Client: Proline stands out at this site on dTDP-4-dehydrorhamnose 3,5-epimerase, recurring among the charged residues. I have a helical minibinder of 65 residues for it.

Target: MTVRPLPELPDVLQLRRRVFADDRGWFRELWRANEAAALGLPDAFVQDNVSFSRRGVLRGLHYQHPYGQGKLVTALVGRIYDVAVDLRRGSPTFGRWVGVELDAAEGTMLYLPPGFAHGFLALTDPAVVLYKCTDYYRPEADRTVAWNDPQLAIAWPLEGPPLLSPKDATAPCLGQLPPEALPDDDTAG

Starting binder: DMDEKEKIALALLERAAKKGNFKRLRILVKRYAQMFKEEGDEEEAEKMADKLLKKYDELMKEAKQ

Co-folded model of the target and the binder:
């Protein structure tokens, strides 16, 4: 397994698991906890979530504050364009974003530390996404930032209008968020 | 651009030190040094790694004052 920071947003980590393929298909390990410390990854993930999306579904941008979640994201089926946005107050990279294509068959994963908003666009039908969280979901702390915020200017590879939940479609832009809605922590990666 | 990436890396080290997270500071120094080795030629990568180690030493020295 390889782990590398994304140079434009170095607190976001790109991971690649080795894929073993033969005439029957492929196999890869999803997660191996005894590698975490050596790779500078979180020592515990406490909640795993799975979603199913049709092509063109866009989910995000989601974060939790207080009780920020680190998220290790991978596609189990298909491909997604996975996005991280730094929302940490006073961060040198505040308001910066990166997007990475995650392909289930290539063993690619993305780690977002706490204080980052997460979203993705489903590039295939289906797209099945798993993400491992460093802290539990707390609905009272669940927050959303507009996926199409013109200040963020995320370059989604859209082929038309995305399919959004009502919550994601009506989310505030980053500049509309009060200071208490923004993370301030600099947590272990 | 390499200059911007360097400025961001150094600023993130400074943020970790200001928050008193020195375990994270050590992780970031190693991680960013490796990142620059993969992006540049061997000579440029060593120069960047030396700058990061120098910055780490400065931040640790300031933390002891």

Consultant: All the structures and outcomes here are computed, not measured. Each design is compared with the reference, meaning the best binder so far.

Client: Judge the I8→R/A9→F/M35→Y design: does binding drop?

Consultant: No, predicted binding climbs, and this becomes the reference. Binder R8 keeps isoleucine's contacts with target P10, T93 and R96 and adds a hydrogen bond to the P7 backbone. Binder F9 reaches target P7 and P10, which alanine missed, while Y35 covers target P5 and P7 as methionine did. Aromatic rings suit prolines, but no single mutation can take the credit.

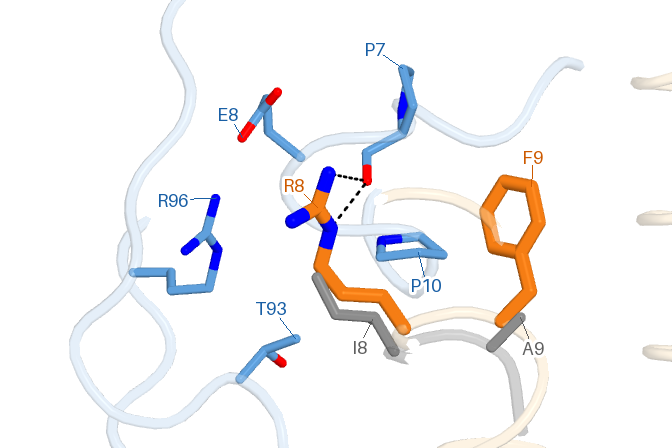
I8→R/A9→F near target P7, P10 and R96, with old side chains gray, new ones orange and target residues blue. Dashes in these pictures mark polar contacts in a single prediction; some don't hold up in repeat predictions, and the text doesn't count them.

Client: Does R8→I/A11→W improve binding, or is it a liability?

Consultant: It's a major predicted liability, with no reliable bound structure. Binder A11 sits against target P92, where tryptophan may be too bulky, though R8's hydrogen bond is removed too.

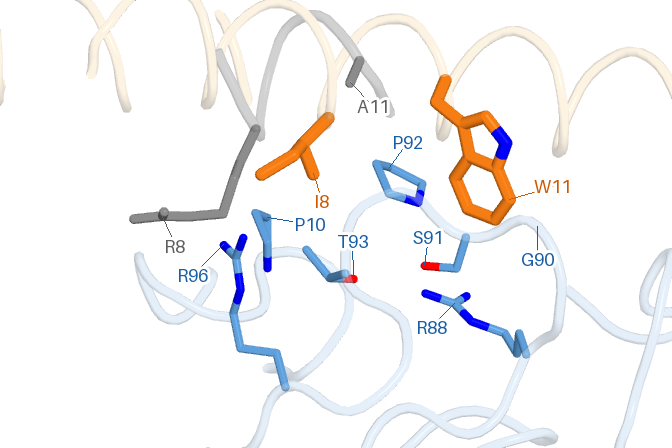
R8→I/A11→W near target P10, P92 and R96.

Client: If the reference acquires R8→I alone, which way would binding move?

Consultant: Probably nowhere, by the prediction, so R8 stays. Isoleucine loses the backbone bond but touches target P10 and R96, and binder E4 regains a salt bridge to R96. That points to tryptophan as the previous design's trouble.

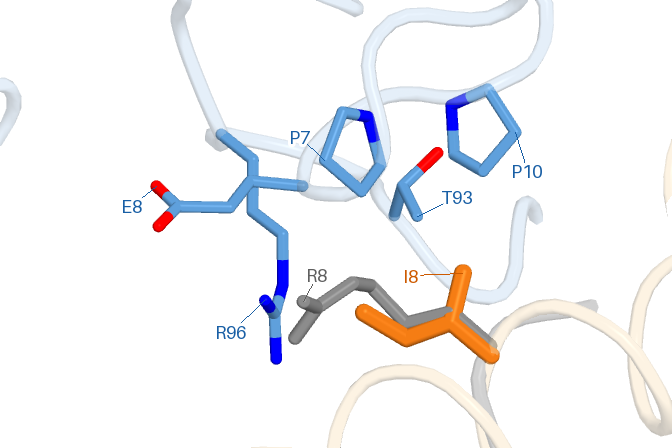
R8→I near target P7, P10 and R96.

Client: Judge K5→A/A11→G: does binding drop?

Consultant: Yes, predicted binding drops steeply. Binder position 5 still meets target P7, but G11 hardly reaches target P92. Losing that methyl group may leave a gap, and glycine can loosen a helix, although neither mutation is isolated.

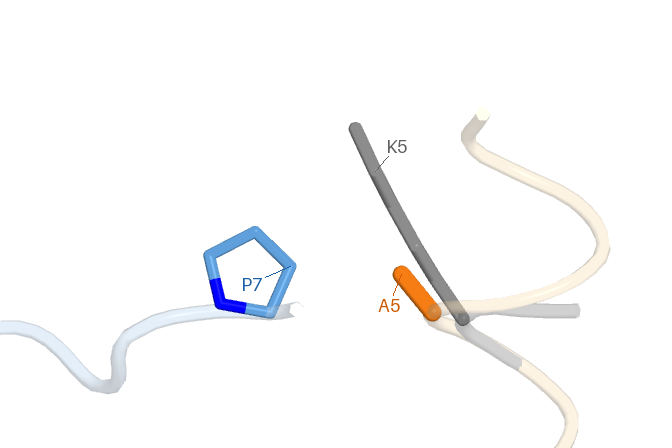
K5→A beside target P7.

Client: Is K5→E/R15→W a help or a liability?

Consultant: It improves predicted binding and becomes the reference. Binder E5 touches target P7 as lysine did. Binder W15 gives up arginine's salt bridge to target D185, but spreads across R88, G90, S91, P92, D185 and D186 and hydrogen-bonds to the G90 backbone. A broad ring plausibly suits these loops, though E5 may contribute.

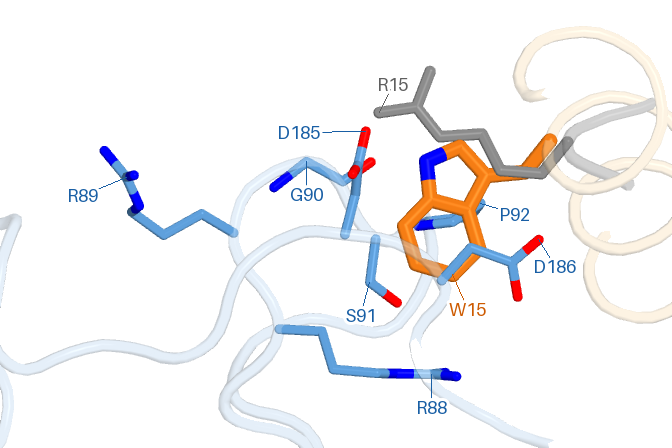
R15→W among target R88, G90, P92 and D185.

Client: Suppose the reference takes W15→H/Y35→I. Where does binding go?

Consultant: Far downward, the prediction says. Binder H15 hydrogen-bonds to target D185 and keeps P92, but loses the rest of tryptophan's footprint. Binder I35 retains target P5 and P7 but loses R4. Reduced coverage at either position could be responsible.

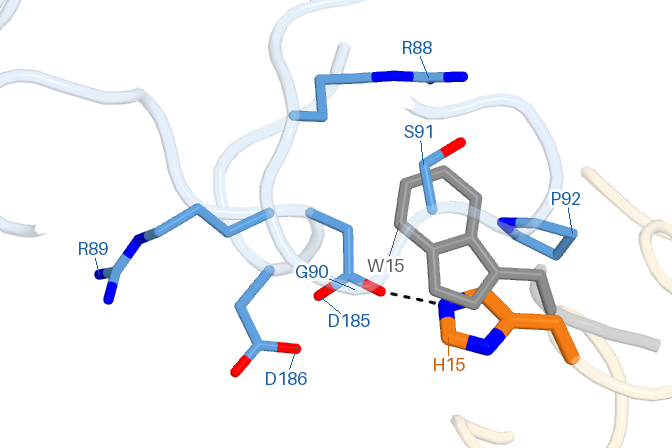
W15→H among target G90, P92 and D185.

Client: Does binding drop with E5→S/R31→L?

Consultant: Yes, the predicted fall is large. Binder S5 only grazes target P7. Binder R31 lay against target P5 and L13 while hydrogen-bonding to the L39 and G40 backbone; leucine keeps only L13. Its side chain cannot donate hydrogen bonds, which may explain part of the loss.

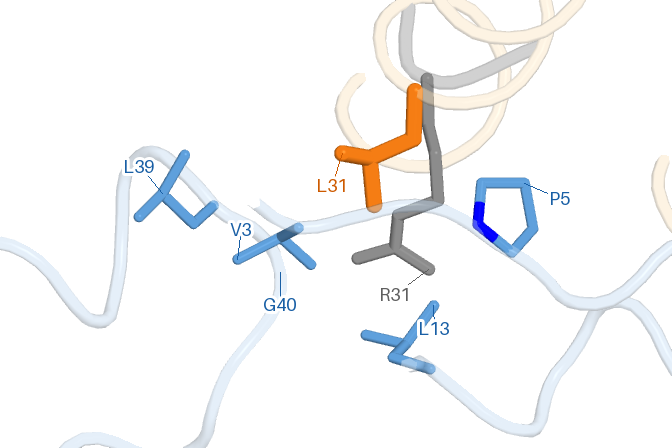
R31→L near target P5, L13, L39 and G40.

Client: Does E5→R/R24→Q/R31→L help or hurt?

Consultant: It's predicted to hurt badly. Binder R5 keeps target P7, but L31 again lacks the backbone bonds. Binder R24 formed salt bridges with target D11 and D186, whereas neutral glutamine merely brushes G40. Both lost arginines are suspects.

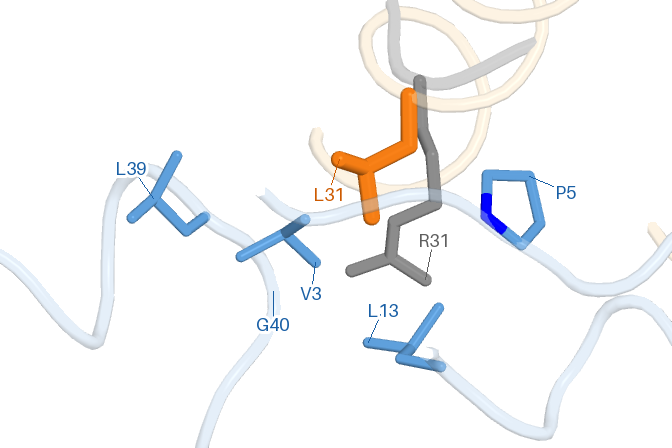
R31→L beside target L13, L39 and G40.

Client: With I27→M/E39→Q, which direction would binding move?

Consultant: It's expected to stay flat, so the reference stands. Binder M27 rests against target G40 as isoleucine did. Binder Q39 loses glutamate's salt bridge to target R4, which therefore seems dispensable.

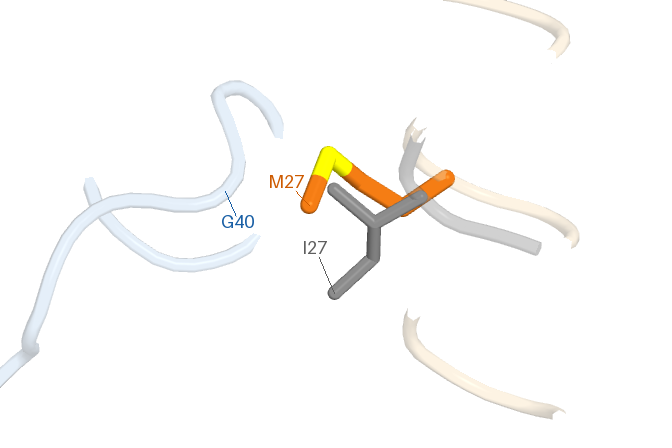
I27→M beside target G40.

Client: Judge E5→D/R8→Q: does binding drop?

Consultant: Yes, sharply in the model. Binder D5 still touches target P7. Binder Q8 meets target P10 and T93 but loses E8, R96 and the P7 backbone bond. Isoleucine shed that bond without predicted cost, so it is an incomplete explanation; aspartate's poor fit in helices might also matter.

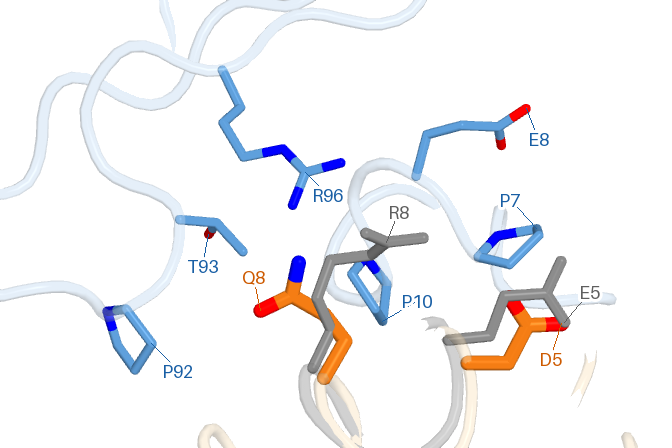
R8→Q/E5→D near target P7, E8, P10 and R96.

Client: Is E5→I/R24→Y/R31→Q an improvement or a liability?

Consultant: A severe predicted liability, with no dependable placement on the target. The binder gives up R24's partnership with the target aspartates and R31's reach to the G40 backbone, and alters its contact with target P7. The blame cannot be divided.

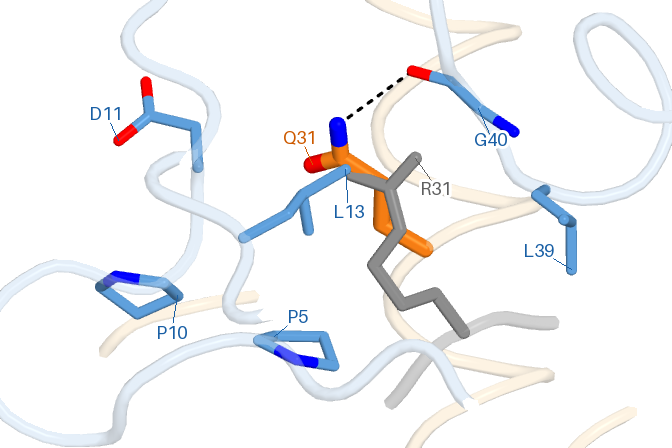
R31→Q near target P5, L13 and G40.

Client: If the reference acquires A33→L, where would binding go?

Consultant: Upward, according to the prediction, making this the reference. Neither residue at binder position 33 touches the target steadily, though binder R8 gains a hydrogen bond to the target E8 backbone. Leucine might steady the binder's fold; its contacts don't explain the gain.

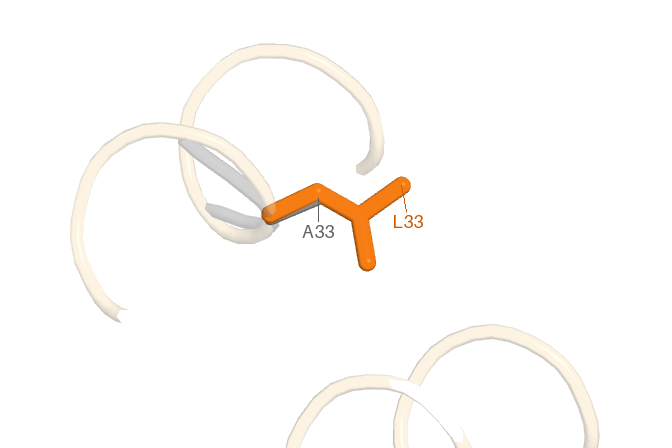
A33→L, with no target residue close enough to draw.

Client: Does R24→L make binding drop?

Consultant: Yes, predicted binding plunges, and no convincing complex emerges. Binder R24 bridged target D11 and D186 and touched A188. This lone mutation suggests that the acidic pair wants a positive partner, despite target R88 nearby.

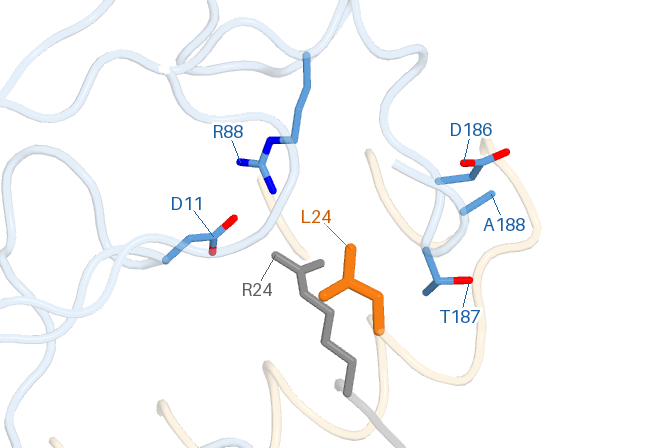
R24→L near target D11, R88 and D186.

Client: Does D1→S/R24→M/L28→K improve binding or harm it?

Consultant: It harms predicted binding, though less than R24→L. Binder position 1 makes no steady contact either way, and M24 touches only target G189. Binder K28, replacing a leucine that skimmed target D11, takes over the salt bridges to D11 and D186. The relocated charge may partly compensate.

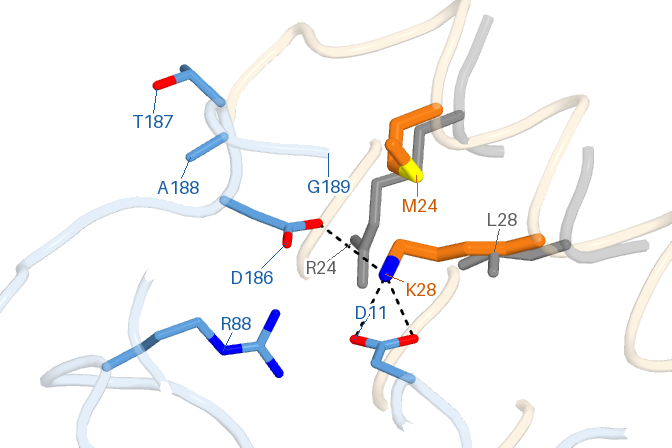
R24→M/L28→K near target D11, D186 and G189.

Client: Suppose W15→Y enters the reference. Which way does binding move?

Consultant: It's predicted to stay about level, and W15 remains. Binder Y15 covers target G90, S91 and P92 but loses R88, D185, D186 and the G90 hydrogen bond. A large ring over the G90 to P92 stretch may be what counts.

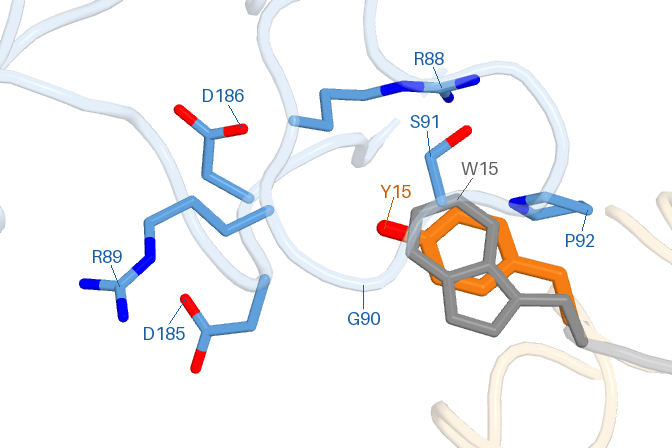
W15→Y among target G90, S91 and P92.

Client: Judge A16→L: does binding drop?

Consultant: Yes, heavily in the prediction. Binder position 16 has no steady target contact before or after, yet binder R8 loses its backbone bonds to target P7 and E8. Extra bulk may shift the helices, but that is only an inference.

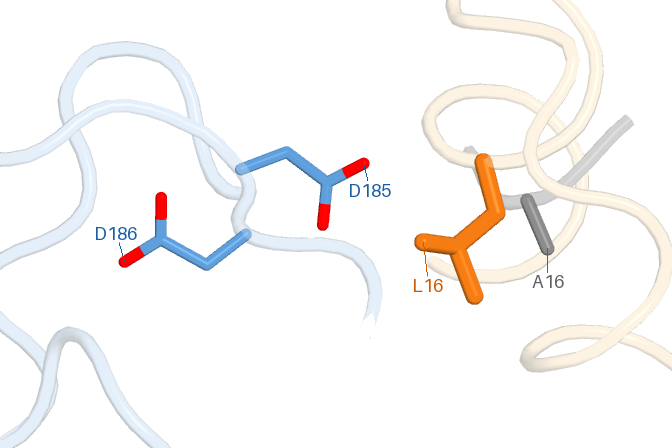
A16→L near target D185 and D186.

Client: Is R8→V/F9→M/R24→Q a gain or a liability?

Consultant: A large predicted liability, with no trustworthy binding arrangement. The binder surrenders R8's backbone bonds, F9's ring against target P5, P7 and P10, and R24's salt bridges. Given R24→L, the lost charge at 24 could suffice.

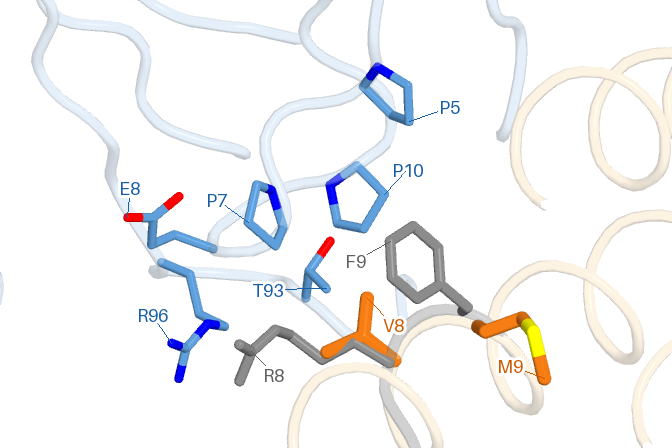
R8→V/F9→M, laid onto the reference pose, near target P5, P7 and P10.

Client: If the reference takes R8→P/A11→W, where does binding head?

Consultant: Downward, the model says. Binder P8 keeps only target P10, and proline tends to disrupt helices. Binder W11 touches target P92 and R96, while W15 loses its bond to target G90. Tryptophan can evidently fit at 11, but perhaps by displacing its neighbours.

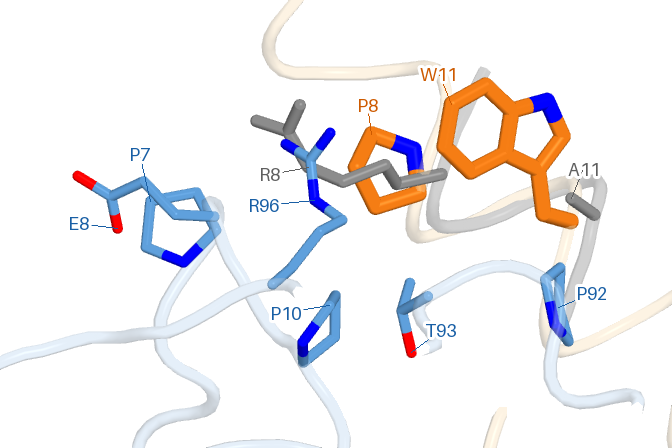
R8→P/A11→W near target P10, P92 and R96.

Client: Which design comes out best overall?

Consultant: The one carrying K5→E/I8→R/A9→F/R15→W/A33→L/M35→Y. Its modelled interface is confident, and its predicted binding is far better than the starting binder's.

Final binder: DMDEEEKRFLALLEWAAKKGNFKRLRILVKRYLQYFKEEGDEEEAEKMADKLLKKYDELMKEAKQ

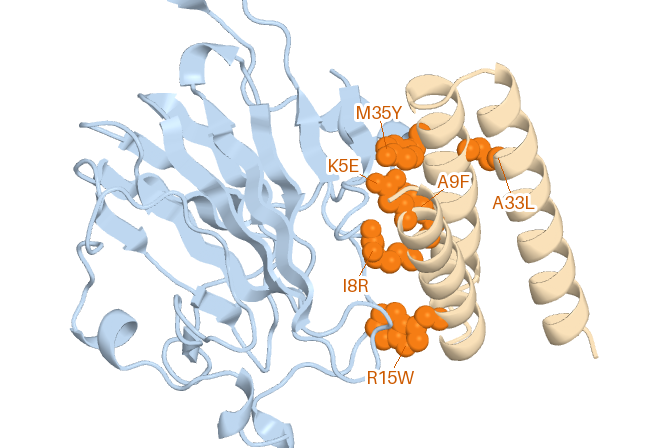
The final complex, with the target pale blue, the binder pale orange and side chains that differ from the start as orange spheres.

Client: So what does this target want from a binder?

Consultant: The predictions favor covering its prolines and pairing its aspartates. On the binder's first helix, that means F9 against target P5, P7 and P10, little A11 and hydrophobic L12 against P92, and tryptophan or tyrosine at 15 over G90 to P92. Position 8 accepts arginine or isoleucine, and E5 borders target P7.

On the second helix, they favor R24 for target D11 and D186, the clearest single requirement, and R31 reaching the target G40 backbone. Binder Y32 and Y35 add rings against the prolines, and L33 helps without a steady contact. Binder positions 27 and 39 appear tolerant of similar side chains.

The predictions argue against removing the positive charge at 24 or putting leucine at 16. With less certainty, since these came in combinations, they also disfavor glycine or tryptophan at 11, histidine at 15, glutamine or proline at 8, and shorter, neutral side chains at 31.